Substitutions in a minibinder against a putative glutamate formimidoyltransferase

The target was a putative glutamate formimidoyltransferase (formimidoyltetrahydrofolate cyclodeaminase) from fabids.

Target sequence: MVDQSMLLCCKFFVSEGRNIATLDAVERAVRMNPEIVIVHKFHDRAYNRARYSLVSYVLHDCTGNAIYNPLQQIVLAMAEAAFNAINLELHDGAHPRLGAIDDIVFHPLACASMDDAAWLAKAVAADFGNQFNGNSHKT

Starting binder sequence: SREKFIFRVMDALVKEFLKGYISKEELREMLTFAAEQISDDVEREIVFDEDNLVVIVRKKGDEVTIEIRR

The predicted pose of the binder on its target:
């Protein structure tokens, strides 16, 4: 039995609030995962921005260190869906690209701690570097 | 189970409301989103006695109702 009493929330901000196909692709990346609950969804057509609020549990090892949260994988999948759907390479070379993801914010919910949220943020940042920075840098 | 997990999420959302981090209107909307992700009919009562708060989440078919009593 997995202890699900310690929860983390993710607010995922995507730079699209109008294109239904893009928003559907991002939501679909998370909707099929039974370990995640979508607790809020907001589309701001005026600012062309959307926010998804997601909740899942965090697991710790016997020494109290965070070791697993389903959001780590799902945030990566949502980001990939956003990047693939928001392909601006050939359509708008006249404007600076602001990126497909405005922000990703993690915070504790229920019994989880700020340290848990920080752990998840670091894990996600590392995964983003590995997956979306396709050219490995020396060092 | 997913249903039990969603119930834990609902409890946590009510705590966020009690802390003042989300409004009553936001709580109602978030509980509705959460309830819609449960496949079966739902009746869940969430009680915080020290705060004189009772929240009742009901889902029957596709219809969700949220009662917040204080």

All structures and effects described here were computed, and none was measured by experiment.

Step 1. Here F33Y kept predicted binding about level with the starting design, which served as the reference. In the binder's second helix, F33 lay against the target's strand residues V39, H40 and K41, and tyrosine touched the same ones. The added hydroxyl appeared to offer nothing useful, and phenylalanine stayed.

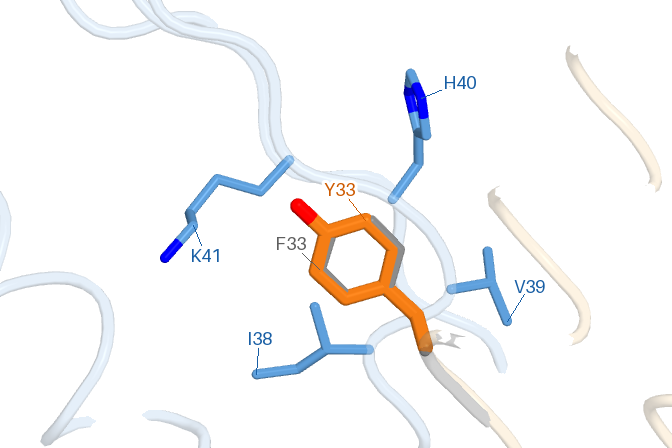
F33Y beside target I38, V39, H40 and K41, with the old side chain in gray, the new one in orange and target residues in blue. Each close-up shows one of several predicted models, with close polar atoms joined by dashes; a bond that most other predictions lack is treated as absent in the text.

Step 2. Taken alone, the A12F variant was predicted to bind far less tightly than the reference. A12, in the binder's first helix, rested on target L109. Phenylalanine reached target A110 as well, but binder E16 lost its hold on L109. The ring probably needed more room than the site offered, so the substitution was dropped.

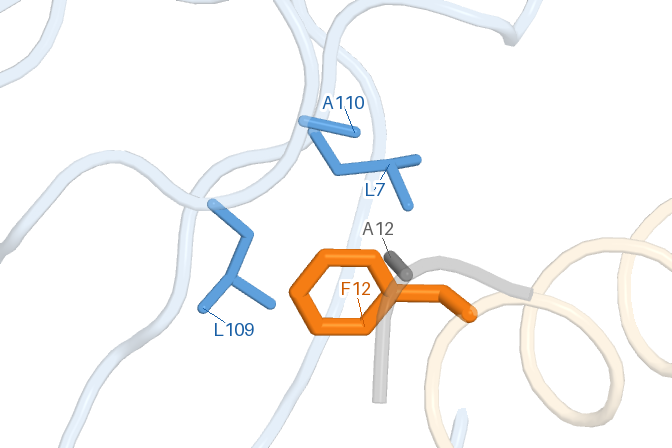
A12F with target L7, L109 and A110.

Step 3. F5A made modelled binding much weaker. From the first helix, F5 spread across target Q4, L7, V37, S56 and Y57, whereas alanine only grazed E35 and V37. Binder I6 picked up target V37, but binder A12 lost L109 and binder M30 lost H40. Removing so much hydrophobic surface seemed to unsettle both helices, and F5 remained.

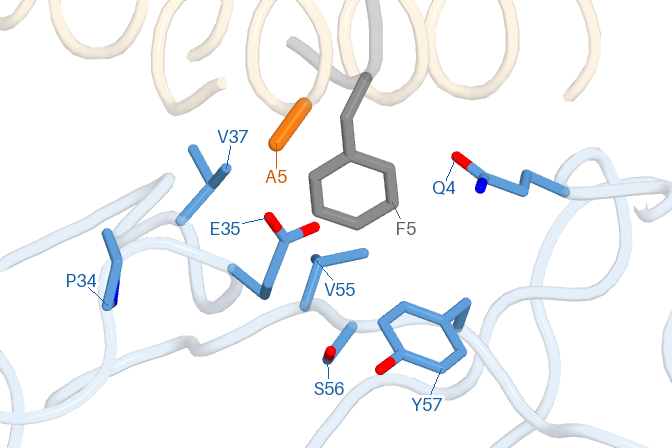
F5A among target Q4, V37, S56, Y57 and nearby residues.

Step 4. Here F5P sharply lowered predicted binding. Proline merely brushed target E35, V37 and Y57, and binder A12, L13 and M30 parted from target L109, V39 and H40, respectively. Like alanine, proline was probably too small to replace the aromatic ring, and its rigid backbone may have added strain. It was not adopted.

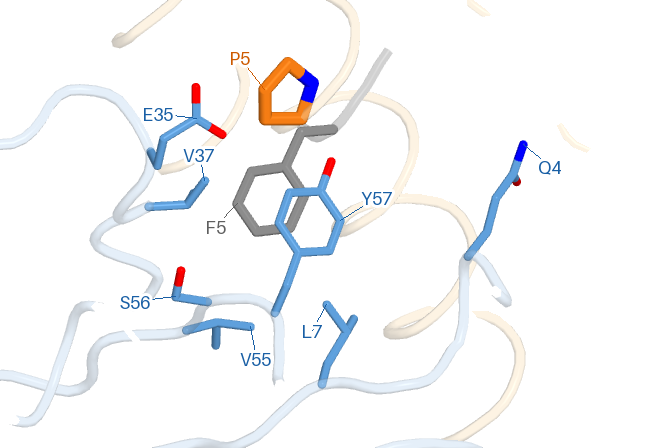
F5P with target L7, E35, V37, Y57 and their neighbours.

Step 5. Taken as a whole, the R2Q+R8N+E16R variant was expected to bind less tightly than the reference. All three positions lay in the first helix. R2 had hydrogen-bonded to the backbone of target P34 and I36, while glutamine only leaned on P34. N8 turned a simple contact with target Q4 into a backbone hydrogen bond, and R16 still met target L109. Binder F5 gained target E35 and I36, and binder I6 gained V37. The missing arginine bonds were a plausible but unisolated cause, and the set was discarded.

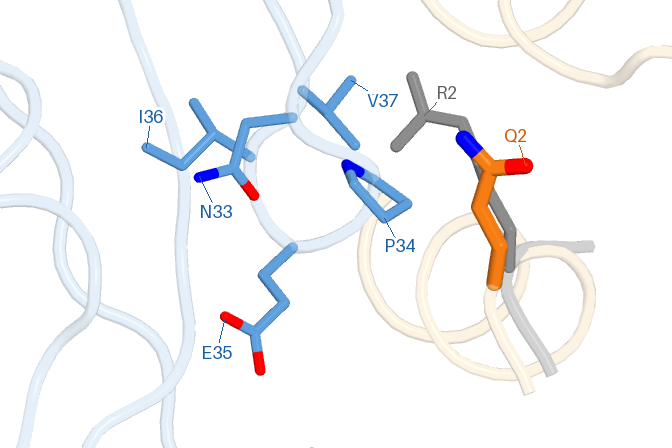
R2Q beside target N33, P34, E35, I36 and V37.

Step 6. I6V+E29D+A34V made predicted binding essentially no different. Binder position 6 skimmed target V37 with either side chain. In the second helix, the shorter D29 gave up the hydrogen bond to target H40, while V34 settled against target V37 and V39, where alanine had hardly reached the strand. Binder R8 lost target Q4. Gains and losses may have cancelled, or each may have mattered little. The reference stood.

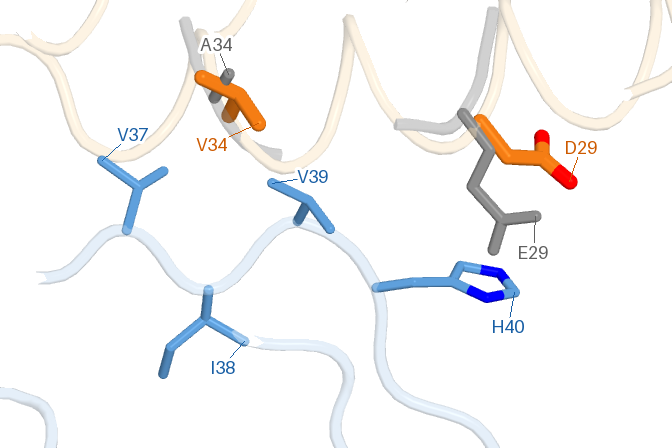
A34V and E29D along target V37, I38, V39 and H40.

Step 7. Here D51N held computed binding steady. This binder loop position had no lasting contact with the target as either aspartate or asparagine. Removing a charge away from the interface apparently mattered little, and D51 was retained.

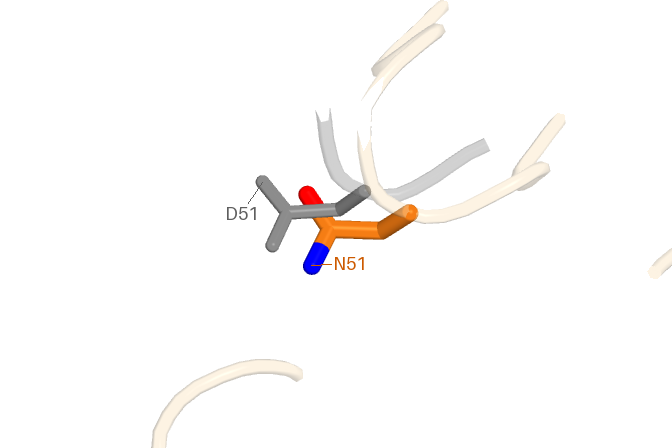
D51N, with no target residue close enough to be drawn.

Step 8. As a group, R2N+F5R+L13F gave a variant predicted to bind far less tightly than the reference. N2 lost the backbone hydrogen bonds and scarcely reached target P34. R5 bonded to the P34 backbone and touched target E35, but abandoned the patch that F5 had covered. F13 extended from target V39 to V55 and L109, while binder M30 lost H40. A charge in place of the ring at position 5 was a likely liability, although the effects could not be separated. None was kept.

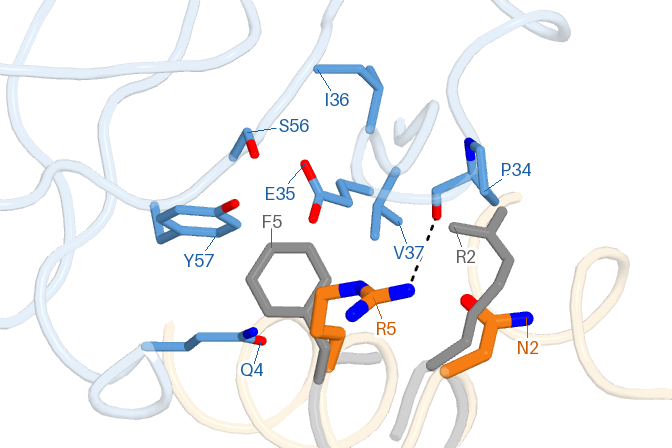
F5R and R2N near target P34, E35, V37, Y57 and surrounding residues.

Step 9. F33L made predicted binding stronger. Leucine preserved the contacts with target V39, H40 and K41 and added I38. Its branched, more flexible side chain may have fitted this strand more closely than the flat ring of either phenylalanine or tyrosine. As the only substitution, it could take the credit, and the F33L variant became the reference.

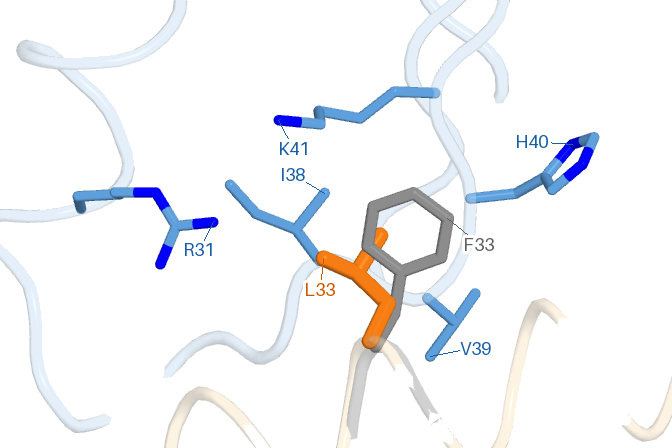
F33L against target I38, V39, H40 and K41, with R31 nearby.

Step 10. Here F5W+A12L+Q37V greatly lowered predicted binding. The complex could not be modelled reliably, so no new contacts could be read. The set enlarged the binder side chains that had faced target V37 and L109, and removed the glutamine that had hydrogen-bonded to the backbone of target I38. Crowding or the loss of that bond might have been responsible. The reference was unchanged.

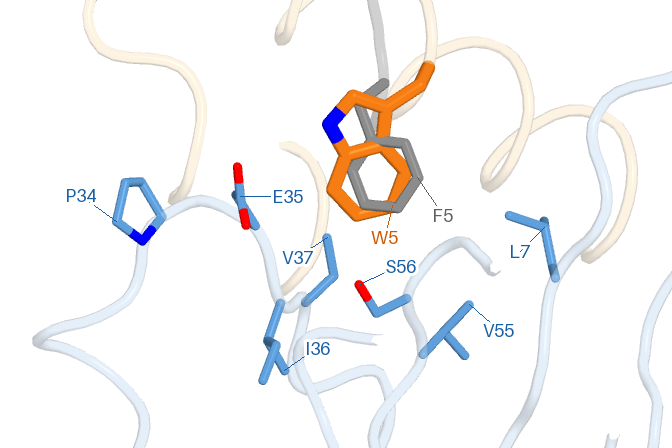
F5W with target L7, V37, V55, S56 and nearby residues.

Step 11. Taken together, R2W+F5D+R8L gave a variant expected to bind much less tightly than the reference. W2 lay along target P34 through V37 but lacked arginine's hydrogen bonds. D5 made no stable contact, and L8 only grazed target S5 and L7, where R8 had rested on Q4 and S5. Binder A12 also lost target L109. A short, charged aspartate seemed a poor match for the hydrophobic patch, though it was not tested separately. The set was dropped.

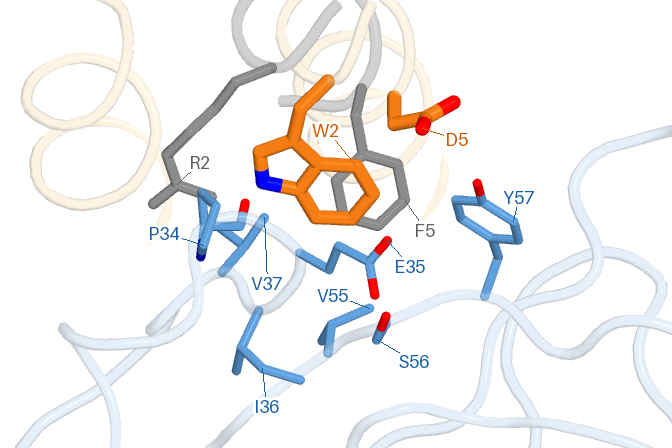
R2W and F5D near target P34, E35, I36, V37 and Y57.

Step 12. R2P+A12N+E29D made modelled binding weaker. P2 still touched target P34 but could not donate hydrogen bonds. N12 moved from target L109 to L7 and A110, and D29 lost touch with target H40. Binder M30 also left H40, while F5 gained target E35. Because E29D had appeared in a neutral set at step 6, suspicion fell more on positions 2 and 12. Nothing was carried forward.

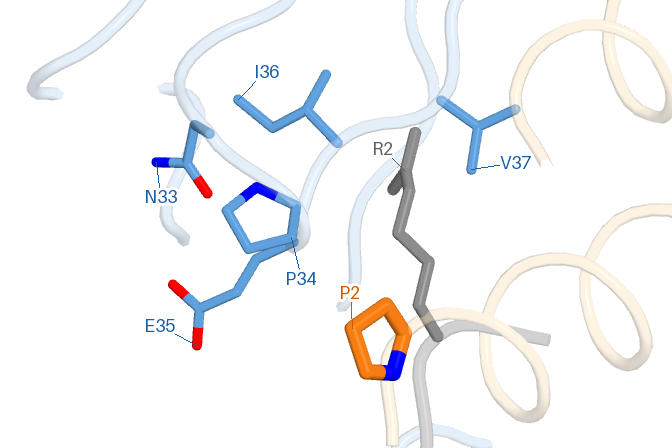
R2P beside target N33, P34, E35, I36 and V37.

Step 13. Here S39R left predicted binding about the same. Neither serine nor arginine at this binder loop position engaged the target consistently. The added length and positive charge evidently found no partner, and serine stayed.

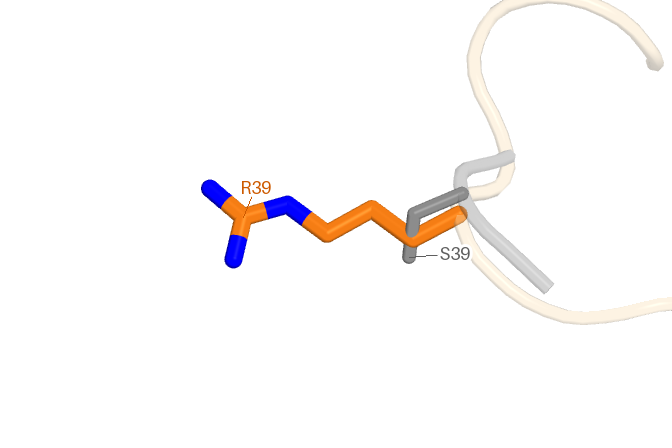
S39R, with no target residue near enough to appear.

Step 14. On its own, the A12W variant was computed to bind far less tightly than the reference. Tryptophan still met target L109, but binder V9 lost V55, binder E16 lost L109, and binder E29 lost its hydrogen bond to H40. As with phenylalanine, a bulky ring probably pushed the binder away from the target. Alanine was retained.

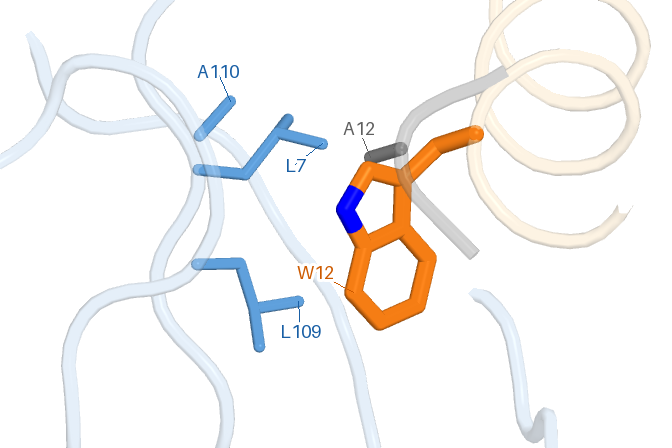
A12W with target L7, L109 and A110.

Step 15. E29Y made no appreciable difference to predicted binding. Glutamate had hydrogen-bonded to target H40, whereas tyrosine lay against that histidine and bonded to the backbone of target K41. One arrangement seemed about as useful as the other, suggesting a tolerant position. The reference kept E29.

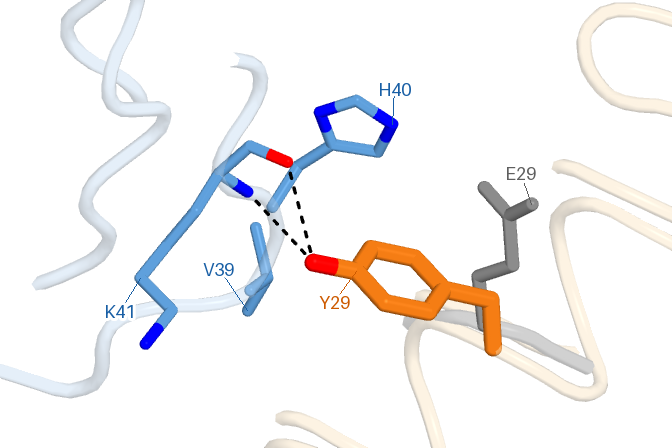
E29Y beside target V39, H40 and K41.

Step 16. Here L13R steeply lowered modelled binding. In the first helix, L13 had sat on target V39. Arginine kept that contact and reached target L109, but binder V9 lost target V37. Placing a charged group among nonpolar side chains probably cost more than the extra reach returned, so leucine stayed.

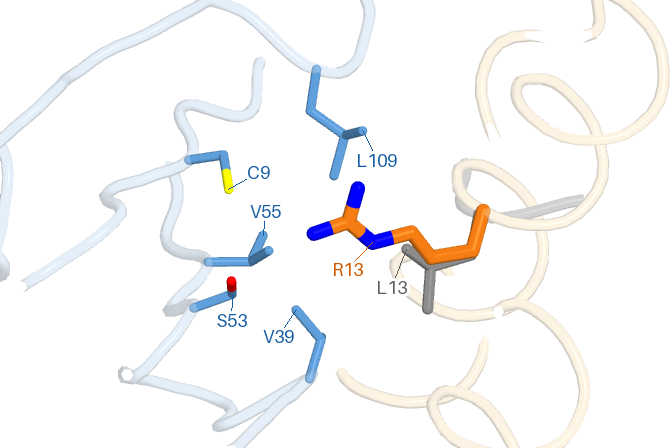
L13R among target V39, V55, L109 and neighbouring residues.

Step 17. By itself, the L13K variant was predicted to bind much less tightly than the reference. Lysine also spanned target V39 and L109, and this time binder E29 lost its bond to target H40. The two basic residues disturbed different contacts yet fared alike, which pointed to charge in a hydrophobic site as the shared problem. L13 again remained.

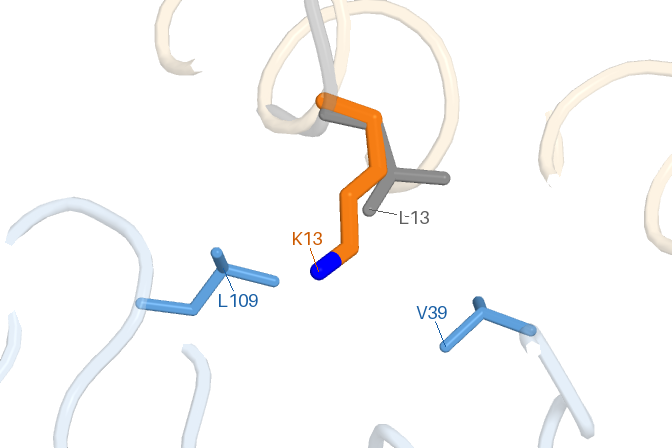
L13K with target V39 and L109.

Step 18. R8I made expected binding scarcely different. Arginine had touched target Q4 and S5, and isoleucine kept only Q4. Neither the positive charge nor the S5 contact appeared important at this edge of the interface. The substitution was not taken up.

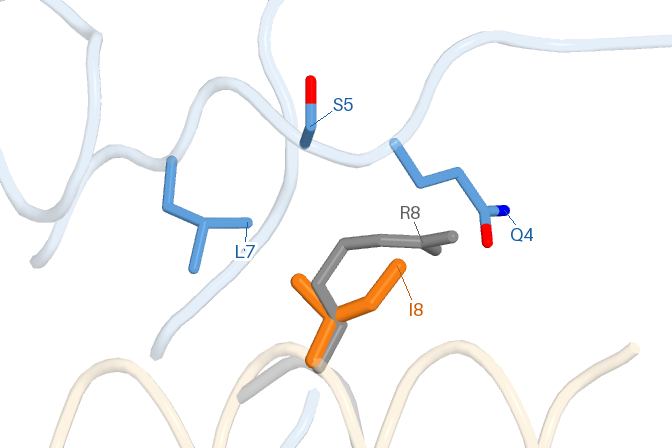
R8I beside target Q4, S5 and L7.

Step 19. Here F5L+R8P+K15E raised predicted binding. L5 kept target V37 and exchanged the other contacts of F5 for E35 and I36, while binder V9 gained target L7. P8 kept Q4 but not S5, and E15 just brushed target A110, where lysine had made no steady contact. Leucine may have supplied enough hydrophobic bulk, unlike alanine or proline at position 5, while letting the first helix settle differently. The contacts did not show which substitution was responsible, and all three entered the new reference.

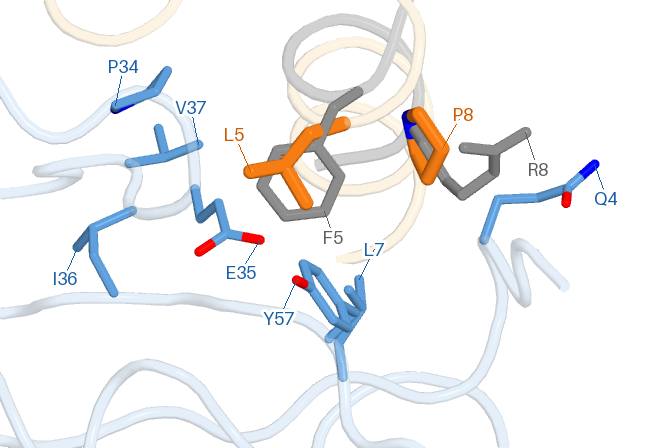
F5L and R8P near target Q4, L7, E35, I36 and V37.

The best design overall therefore carried F5L+R8P+K15E+F33L. It was predicted to bind far more strongly than the starting design, and its interface was modelled with confidence.

Final binder sequence: SREKLIFPVMDALVEEFLKGYISKEELREMLTLAAEQISDDVEREIVFDEDNLVVIVRKKGDEVTIEIRR

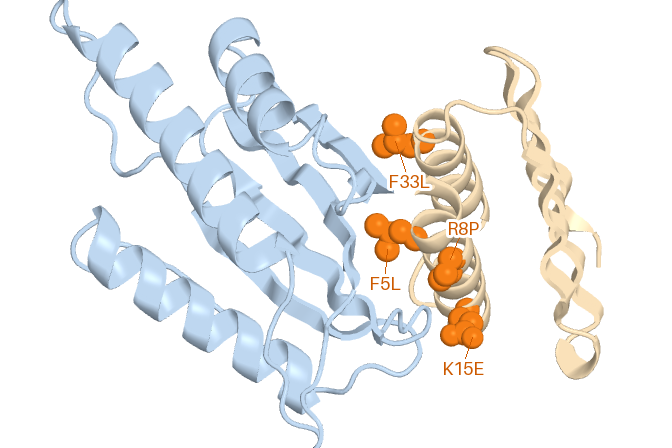
The whole final complex, with the target in pale blue, the binder in pale orange and side chains that differ from the start as orange spheres.

Across these steps, the predictions favored hydrophobic side chains of moderate size over the target's strands. Binder position 5 did well with phenylalanine or, in combination, leucine against target V37, and every variant with a small or charged residue there fared much worse. Binder V9 covered target L7, V37 and V55, and M30 covered V39 and H40, although neither was varied. Leucine suited position 13 over target V39, and it outperformed both aromatic residues at position 33 along target I38 to K41. Position 12, facing target L109, did best as a small alanine.

The favored design also kept hydrogen bonds to the target's backbone, from binder R2 to P34 and I36 and from binder Q37 to I38. Every variant that replaced either residue had weaker predicted binding, but always alongside other substitutions. Binder positions 8 and 29 and loop positions 39 and 51 appeared tolerant. Above all, the predictions argued against too little bulk at position 5, large rings at position 12 and positive charge at position 13.